Side-chain changes in an antibody Fv modelled against alginate O-acetyltransferase

A tryptophan, set in a loop beside a patch of aromatic and aliphatic side chains, marks the site studied here on alginate O-acetyltransferase from Pseudomonas. Every structure and binding outcome described below was computed, and none was measured.

The target sequence, possibly a single domain of the enzyme, was: MAKAPYTRCKLYVDGVDGIAVGDFITTAAGSAYLVQTLRVNRNRPERKHMDCLRWPIAEVPPDARCYEMTWYKR

The starting antibody Fv, numbered sequentially along each chain, was: VH: EVHLVESGGGLVQPGRSLRLSCAASGFTFSDHHMHWVRQAPGKGLEWVSDIRNDGSSTGYADSVKGRFTVSRDNAKNSLYLQMNSLRGEDTAIYYCAKQGGADDLETTLGLGVWGQGTTVTVSS VL: DIQMTQSPILLSASVGDRVTITCRASQSIIVLLNWYQQRTNGSPRLLIYAADKLASGVPSRFSGSGSGTDFTLTINSLQPDDEADYYCQQSGPYPPWTFGAGTRLEIK

This is the structural model for those sequences.
């Protein structure tokens, strides 16, 4: 199910060491997300809570720092 | 308790070099992107440079590319700006700014913590 | 590079007024825009990020709106301490993170 680009969404992901605001998340299904806000729970620091903008995969800059995700929670 | 303190400003002649420092405290410095922003006397804010939290990526305004180098030492909680070939138009207050707010566990796109600035005057 | 055009350059208003300051980007920045306040002799202070999100500790009389190229900062019920310079800044995925030239707000 494709969502409109440039819309806000929340992602909950594990195991993404080094991800930062301004990075992109990509999925095997061809979705992309620009990370706007990153929050970490001190009790579960491996789990990242992010406010994102949905992004067209074709518009992800070629030199952008990208993280491929296999798990997330909406 | 979150603080940024700039230092290293002064009066220098055109063509000379100066190195600015920014000491950070009260947060996990290595988790946050850092910026330099300057303000010429009586003028507005001008973005100068940024550096990724891990130091792997840097950006520069066109007006300073090739002359200024941003760096960070995460072990010392410090941000630096090496300014070479200084010109009169580089005269400004230089601010160190942290991306995100004071909350160590949350980072956003805005520049939420600022130092008081250090003044650089480039004059013959 | 994206140019950010602010208007007005100078705004004069009275305590209790509702004022608006506008910012226009030379190309779409979606909602990737911040607003800052700078009082005389002070450091800048983040007011709004992501076009409409209020930064921590900022009074709710401040609000932001807009998307694409046109953005507005609104101050409802102007207070004496709101006398300051105001700047917008684009915060897109790539530098430069360009500021507008600023708007000076004077209280009569």
């Amino acid at each position: 199910m494709a969502k409109a680009p440039y819309t806000r969404c929340k992602l909950y992901v594990d195991g993404v060491d080094g991800i930062a605001v301004g990075d992109f998340i990509t999925t095997a299904a061809g979705s992309a997300y620009l990370v706007q806000t990153l929050r970490v729970n001190r009790n579960r620091p491996e789990r990242k809570h992010m406010d994102c903008l949905r992004w067209p995969i074709a518009e992800v800059p070629p030199d952008a720092r990208c993280y491929e995700m296999t798990w997330y929670k909406r | 308790e979150v603080h940024l303190v700039e230092s290293g400003g002064g009066l220098v002649q055109p063509g000379r070099s100066l190195r600015l420092s920014c000491a950070a405290s009260g947060f996990t410095f290595s988790d946050h992107h850092m910026h330099w922003v300057r303000q010429a006397p009586g003028k507005g804010l001008e973005w100068v440079s940024d550096i990724r939290n891990d130091g792997s990526s840097t950006g520069y305004a066109d007006s300073v590319k090739g002359r200024f180098t941003v760096s960070r030492d995460n072990a010392k909680n410090s941000l630096y700006l090496q300014m070479n070939s200084l010109r009169g138009e580089d005269t400004a207050i230089y601010y160190c700014a942290k991306q995100g707010g004071a909350d160590d566990l949350e980072t956003t796109l805005g520049l939420g913590v600022w130092g008081q600035g250090t003044t650089v005057t480039v004059s013959s | 590079d994206i140019q950010m055009t602010q208007s007005p350059i100078l705004l004069s208003a009275s305590v209790g007024d509702r004022v608006t300051i506008t910012c226009r980007a030379s190309q779409s920045i979606i909602v990737l825009l911040n607003w800052y306040q700078q009082r005389t002799n002070g450091s800048p202070r983040l007011l709004i990020y992501a076009a409409d999100k209020l930064a921590s500790g900022v009074p709710s009389r401040f609000s932001g709106s807009g998307s694409g190229t046109d953005f507005t900062l609104t101050i409802n019920s102007l207070q004496p301490d709101d006398e300051a310079d105001y700047y917008c800044q684009q915060s897109g995925p790539y530098p430069p993170w360009t500021f507008g030239a600023g708007t000076r707000l004077e209280i009569k």

The light chain covered that tryptophan, target W55, and neighbouring F24, L34 and L53. Heavy-chain CDR-H3 ran along the target segment from Q36 to R42, while CDR-H2 faced target D23 and R65. Each variant was compared with its parent, the best design up to that point.

The first variant carried heavy-chain R52V, in CDR-H2. The arginine had formed a salt bridge with target D23, hydrogen bonded to the G18 backbone and rested against R65 despite their like charges. With valine swapped in, the Fv was predicted to be a much weaker binder. No reliable pose emerged. Short and nonpolar, valine presumably could neither reach D23 nor replace the hydrogen bond.

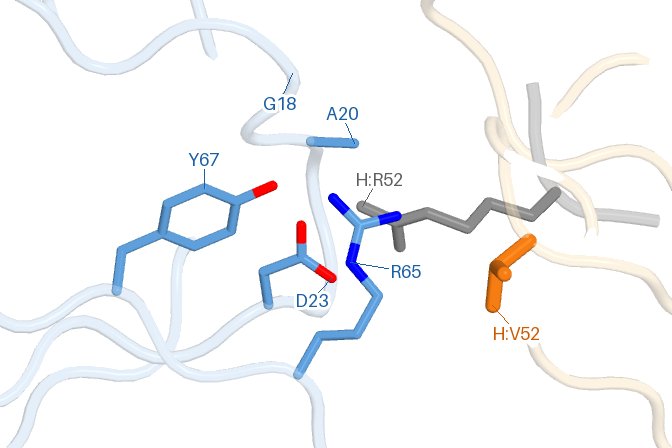
Heavy-chain R52V near target G18, D23 and R65, with the old side chain in gray, the new one in orange and target residues in blue. In every panel, a dashed line is a polar contact in that particular model; the description keeps to bonds found in a majority of the models.

The next variant combined heavy-chain L109K + light-chain D52E. The CDR-H3 leucine had packed against target V21 and Q36, and the CDR-L2 aspartate had paired with target R8. With both in place, modelled engagement was far worse than the parent's. The complex could not be placed with confidence. A charge beside V21 or an overlong acid at R8 might have been responsible, but the two could not be separated.

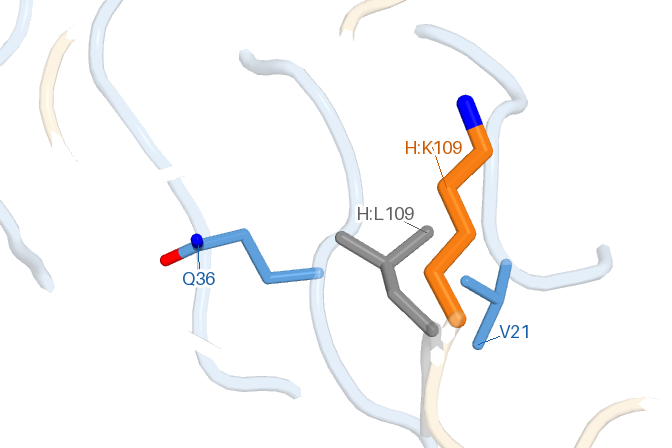
Heavy-chain L109K with target V21 and Q36.

Light-chain L32F altered a CDR-L1 leucine that lay against target L34 and L53. Introduced into the parent, the change severely impaired predicted binding. No dependable arrangement was found. Phenylalanine is also hydrophobic, so its larger, rigid ring was the likely difficulty.

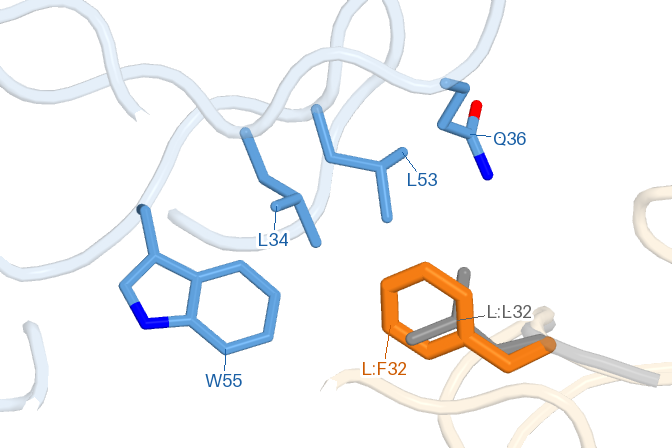
Light-chain L32F among target L34, Q36, L53 and W55.

In the same loop, light-chain I30Y replaced an isoleucine resting on target Y6 and W55. Expected binding after the change was greatly reduced. The pose became uncertain. Although an aromatic partner can suit aromatic neighbours, this space may have accommodated only a more compact side chain.

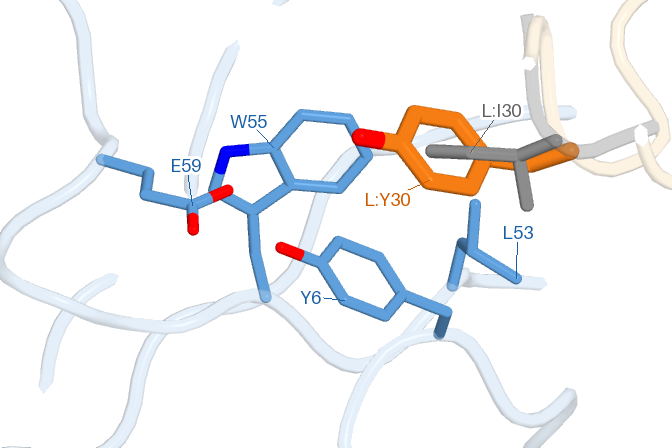
Light-chain I30Y beside target Y6, L53 and W55.

Light-chain D52Q exchanged the aspartate that bridged to target R8 for a neutral amide. The Fv ended up a far weaker binder in the prediction. No convincing complex formed. Glutamine can hydrogen bond but cannot balance arginine's charge, and it is longer than aspartate. Since glutamate had also appeared in a poor variant, length may have mattered along with charge.

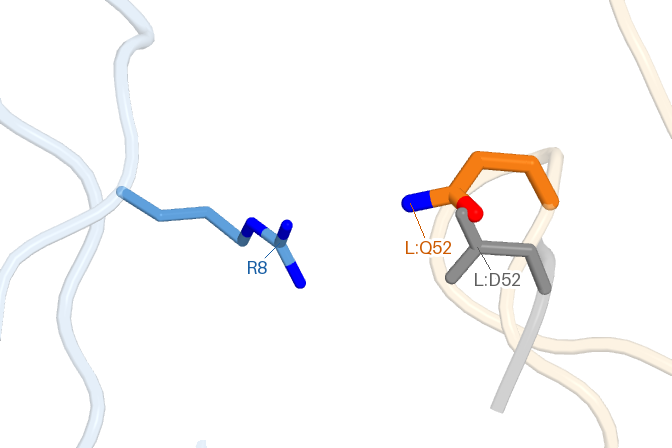
Light-chain D52Q opposite target R8.

Light-chain L32R returned to the leucine on target L34 and L53. With arginine there, the target was predicted to be engaged much less well. The model settled on no trustworthy pose. Burying a charge against leucines is costly, and together with the phenylalanine result this suggested a need for a nonpolar side chain of modest size.

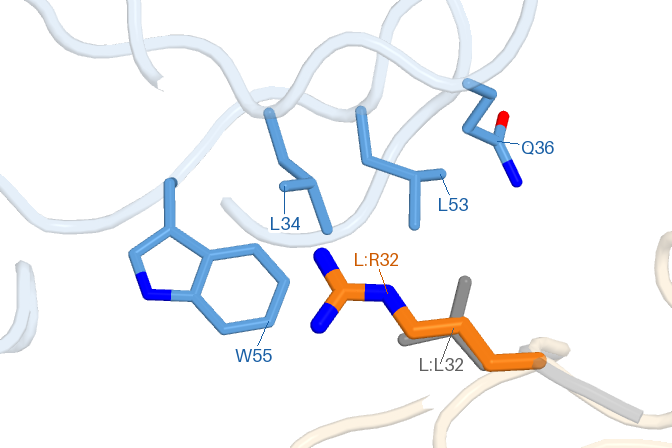
Light-chain L32R, overlaid on the parent's pose, with target L34, Q36, L53 and W55.

Heavy-chain Q99A + light-chain Y94F changed both CDR3 loops. The glutamine had only grazed target V21, while the tyrosine had packed on target P61. The pair improved predicted binding, and this variant became the parent. Heavy-chain A99 made no lasting target contact, and light-chain F94 kept the ring on P61. Heavy-chain T108 and L109 lost their packing on target T37 and Q36, respectively. These contacts did not explain the gain. Shedding polar groups with little to do may have helped, but neither change could be credited alone.

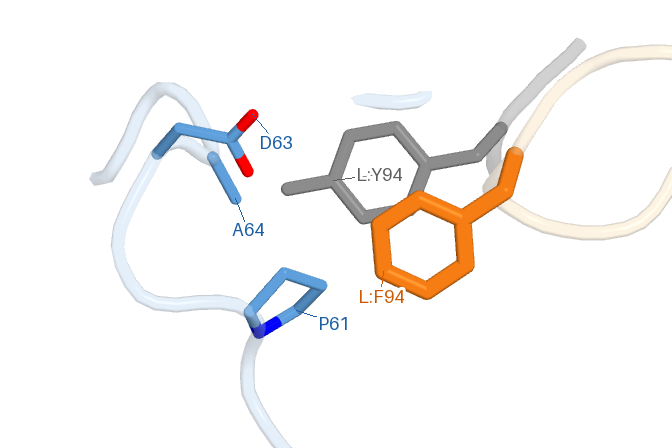
Light-chain Y94F near target P61, D63 and A64.

Heavy-chain T108K lengthened a CDR-H3 residue that now only brushed target V21, Q36 and T37. Computed binding after the change fell sharply. No credible pose remained. A residue with little contact can still occupy a confined space, and lysine may have been too long or too charged for this one.

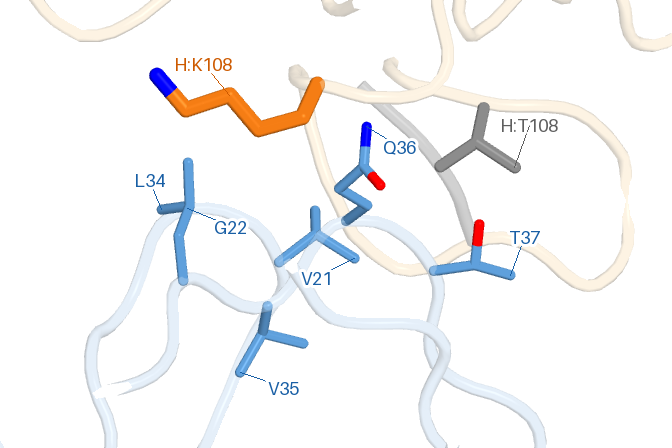
Heavy-chain T108K, overlaid on the parent's pose, near target V21, Q36 and T37.

Light-chain P93E + F94W changed adjacent CDR-L3 residues. The proline had packed on target F24, L34 and W55, and the phenylalanine on P61. The swaps left a much weaker predicted binder. Its placement was unresolved. Glutamate brought charge to a hydrophobic patch and removed proline's backbone restraint, while tryptophan added bulk; either could have done the damage.

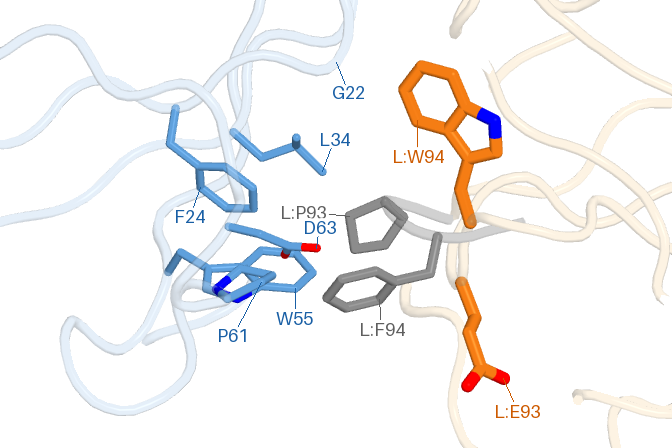
Light-chain P93E + F94W, overlaid on the parent's pose, with target F24, L34, W55 and P61.

Heavy-chain H33Y + light-chain K53E replaced a CDR-H1 histidine hydrogen bonded to the target V21 backbone and a CDR-L2 lysine close to the like charge of target R8. With these in place, modelled engagement was far poorer. No pose could be trusted. Reversing the lysine's charge was electrostatically reasonable, and tyrosine might have been too long for the backbone bond, but neither was tested alone.

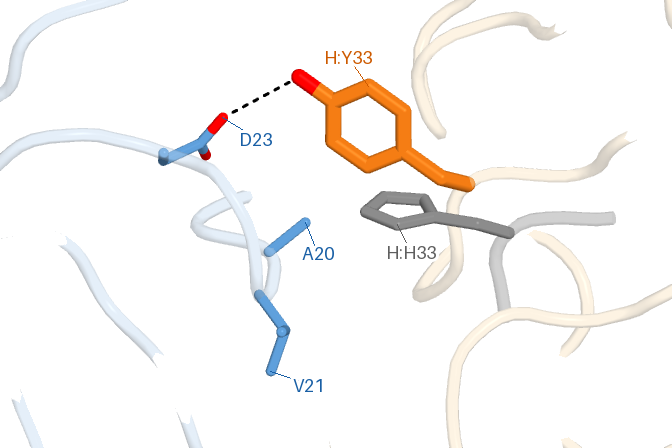
Heavy-chain H33Y beside target A20, V21 and D23.

Light-chain V31N replaced a CDR-L1 valine that packed on target R8 and L53. The change boosted predicted binding and was carried forward in the new parent. Asparagine stayed against L53 and hydrogen bonded to target Q36. Light-chain I30 gained packing on target L53, while light-chain P93 lost it on F24. The position lay where the hydrophobic patch met polar residues, so a small amide probably served both surfaces.

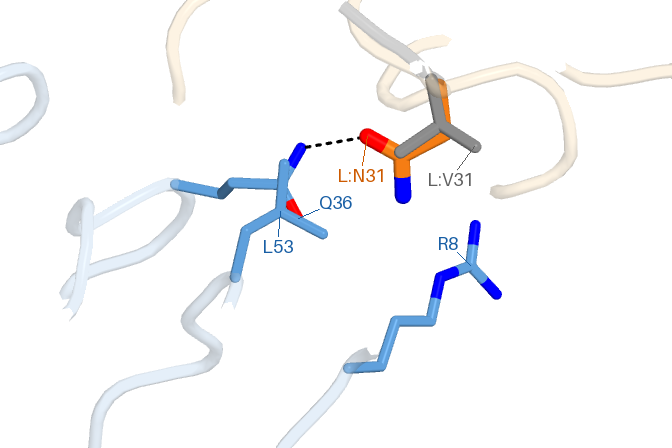
Light-chain V31N with target R8, Q36 and L53.

Heavy-chain H33N + N53H changed the histidine bonded to the target V21 backbone and a CDR-H2 asparagine that scarcely reached target A20. Predicted binding afterwards was essentially unchanged, and the parent was retained. Heavy-chain N33 preserved the backbone bond, while H53 packed on target G18 and bonded to its backbone. Heavy-chain T107 added packing on target L38, and L109 a backbone bond with target Q36. Asparagine evidently could take over histidine's hydrogen bond, but the extra contacts brought no net advantage.

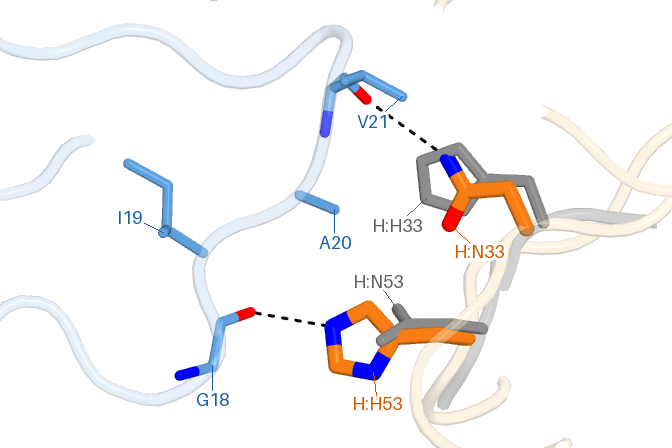
Heavy-chain H33N + N53H along target G18, I19, A20 and V21.

Heavy-chain T107V replaced the hydroxyl of a CDR-H3 threonine with a methyl group. That residue had packed on target V21 and paired backbone to backbone with L38. With valine swapped in, the Fv was a weaker predicted binder. Both interactions survived, but heavy-chain L105 lost packing on target V40, and E106 on target T37. The hydroxyl may have helped hold the loop's shape.

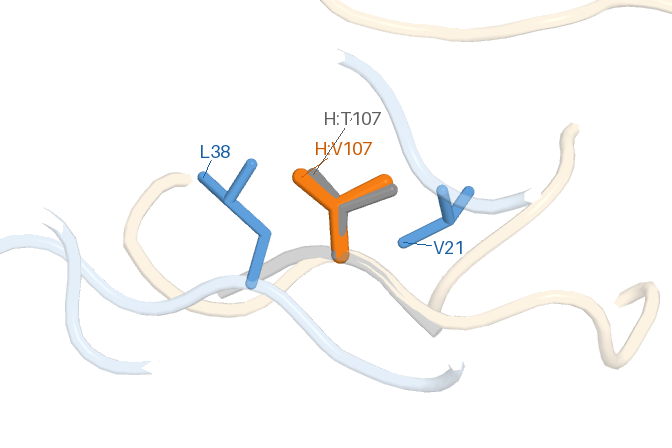
Heavy-chain T107V with target V21 and L38.

Heavy-chain D54G + L109R removed a CDR-H2 aspartate paired with target R65 and the leucine resting on target V21. The target was expected to be engaged far less well than by the parent. No firm pose was obtained. Losing the salt bridge could have sufficed, although this was also another poor variant with a positive charge beside V21.

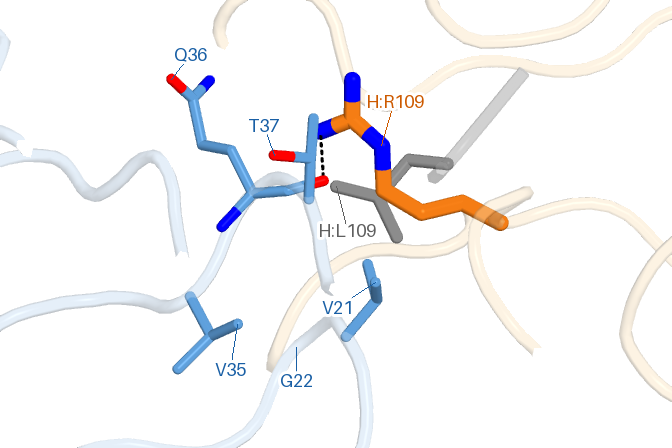
Heavy-chain L109R near target V21, G22 and Q36.

Heavy-chain L105I + L109Y changed two CDR-H3 leucines. L105 had packed on target V40 and R42 and paired with the V40 backbone, while L109 had touched target V21. Together the changes impaired modelled binding. Isoleucine kept the backbone bond and R42 contact but lost packing on V40; tyrosine spread across target V21, G22 and Q36. Heavy-chain T108 gained hydrogen bonds to target Q36 and T37, and packing on target L34 passed from light-chain L32 to P93. The lost packing may have outweighed the additions, though neither change was isolated.

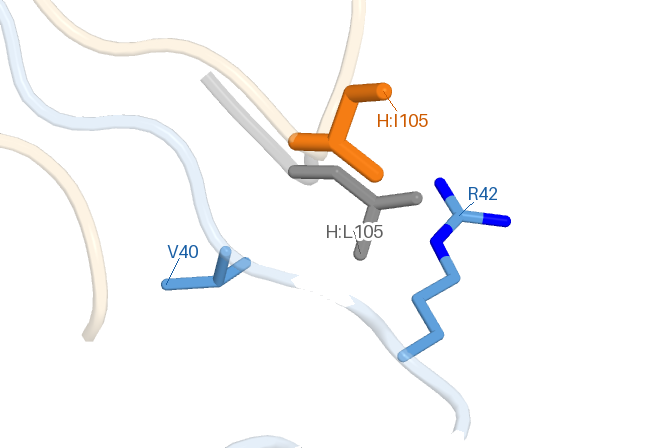
Heavy-chain L105I with target V40 and R42.

Heavy-chain L105G removed the side chain lying on target V40 and R42 altogether. Computed binding after the change was reduced. The backbone bond to V40 persisted without the packing, and light-chain P93 regained target F24. As with isoleucine, backbone pairing appeared insufficient without a side chain covering V40. Glycine may also have loosened the loop.

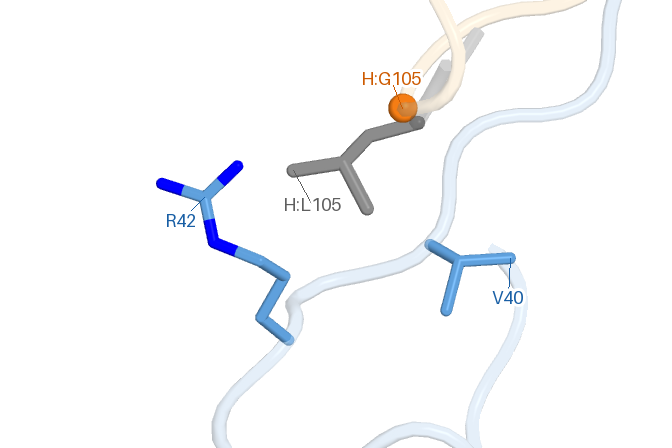
Heavy-chain L105G beside target V40 and R42.

Heavy-chain E106L replaced a CDR-H3 glutamate that packed on target T37 and R39 and formed a salt bridge with R39. The swap produced a far weaker predicted binder. Leucine packed on target L38 and R39 and made a backbone bond with L38. These contacts apparently could not compensate for the lost charge pair.

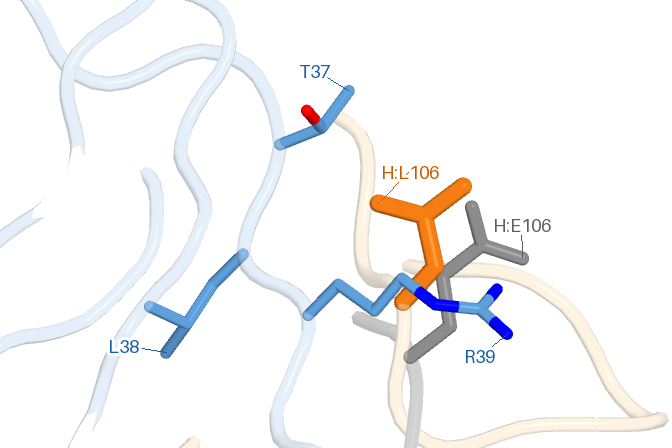
Heavy-chain E106L with target T37, L38 and R39.

Light-chain A50P changed a CDR-L2 alanine whose backbone hydrogen bonded to target R8. With proline in place, predicted engagement was worse than the parent's. Proline only skimmed target R8 and Q36, and light-chain L32 lost packing on Q36. Its ring restricts the backbone, which probably disturbed the geometry needed for the hydrogen bond.

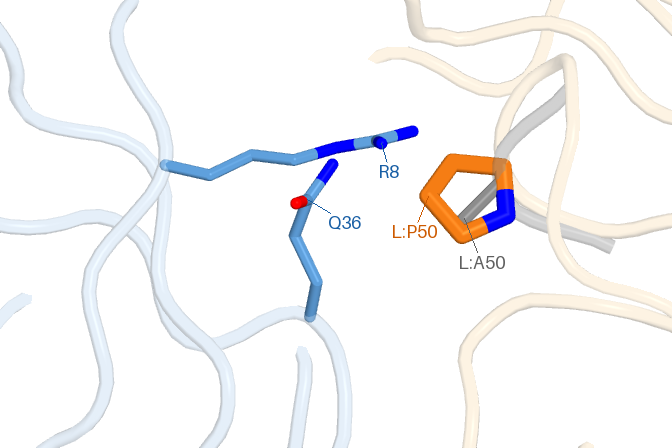
Light-chain A50P near target R8 and Q36.

The best design overall carried heavy-chain Q99A + light-chain V31N + light-chain Y94F. It was predicted to bind far better than the starting Fv, with moderate confidence in the modelled interface.

Its sequence was: VH: EVHLVESGGGLVQPGRSLRLSCAASGFTFSDHHMHWVRQAPGKGLEWVSDIRNDGSSTGYADSVKGRFTVSRDNAKNSLYLQMNSLRGEDTAIYYCAKAGGADDLETTLGLGVWGQGTTVTVSS VL: DIQMTQSPILLSASVGDRVTITCRASQSIINLLNWYQQRTNGSPRLLIYAADKLASGVPSRFSGSGSGTDFTLTINSLQPDDEADYYCQQSGPFPPWTFGAGTRLEIK

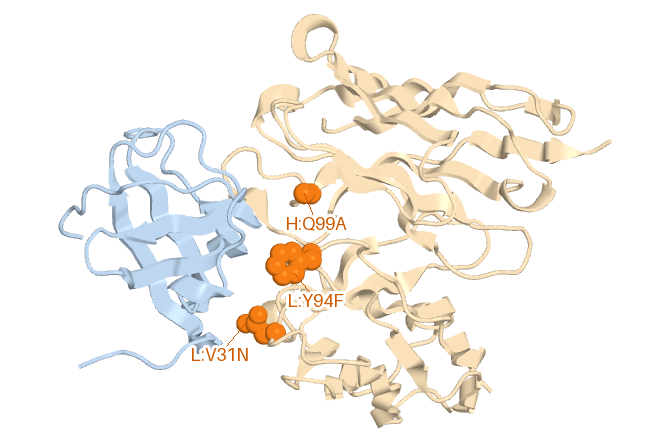
The final complex, with the target in pale blue, the Fv in pale orange and side chains differing from the start as orange spheres.

For this target, the predictions favored complementary charges around a closely fitted hydrophobic patch. The best-supported pairs were heavy-chain R52 with target D23, heavy-chain E106 with target R39, and light-chain D52 with target R8. Heavy-chain D54 also paired with target R65, though it was never changed alone.

On the patch formed by target Y6, L34, L53 and W55, they favored compact nonpolar residues: light-chain I30, L32 and, less certainly, P93. At its edge, light-chain N31 supplied a small amide for target Q36, and the best design laid light-chain F94 on target P61. CDR-H3 fared best with backbone bonds to target L38 and V40, supported by heavy-chain T107 and L105, and with L109 on target V21. Either histidine or asparagine at heavy-chain position 33 could bond to the V21 backbone.

The predictions argued against removing the salt bridges, placing aromatic rings at light-chain positions 30 or 32, introducing long cations at light-chain 32 or heavy-chain 108, and putting proline at light-chain 50. They favored side chains that matched the local size and polarity of the target, and additional contacts alone were no assurance of a better design.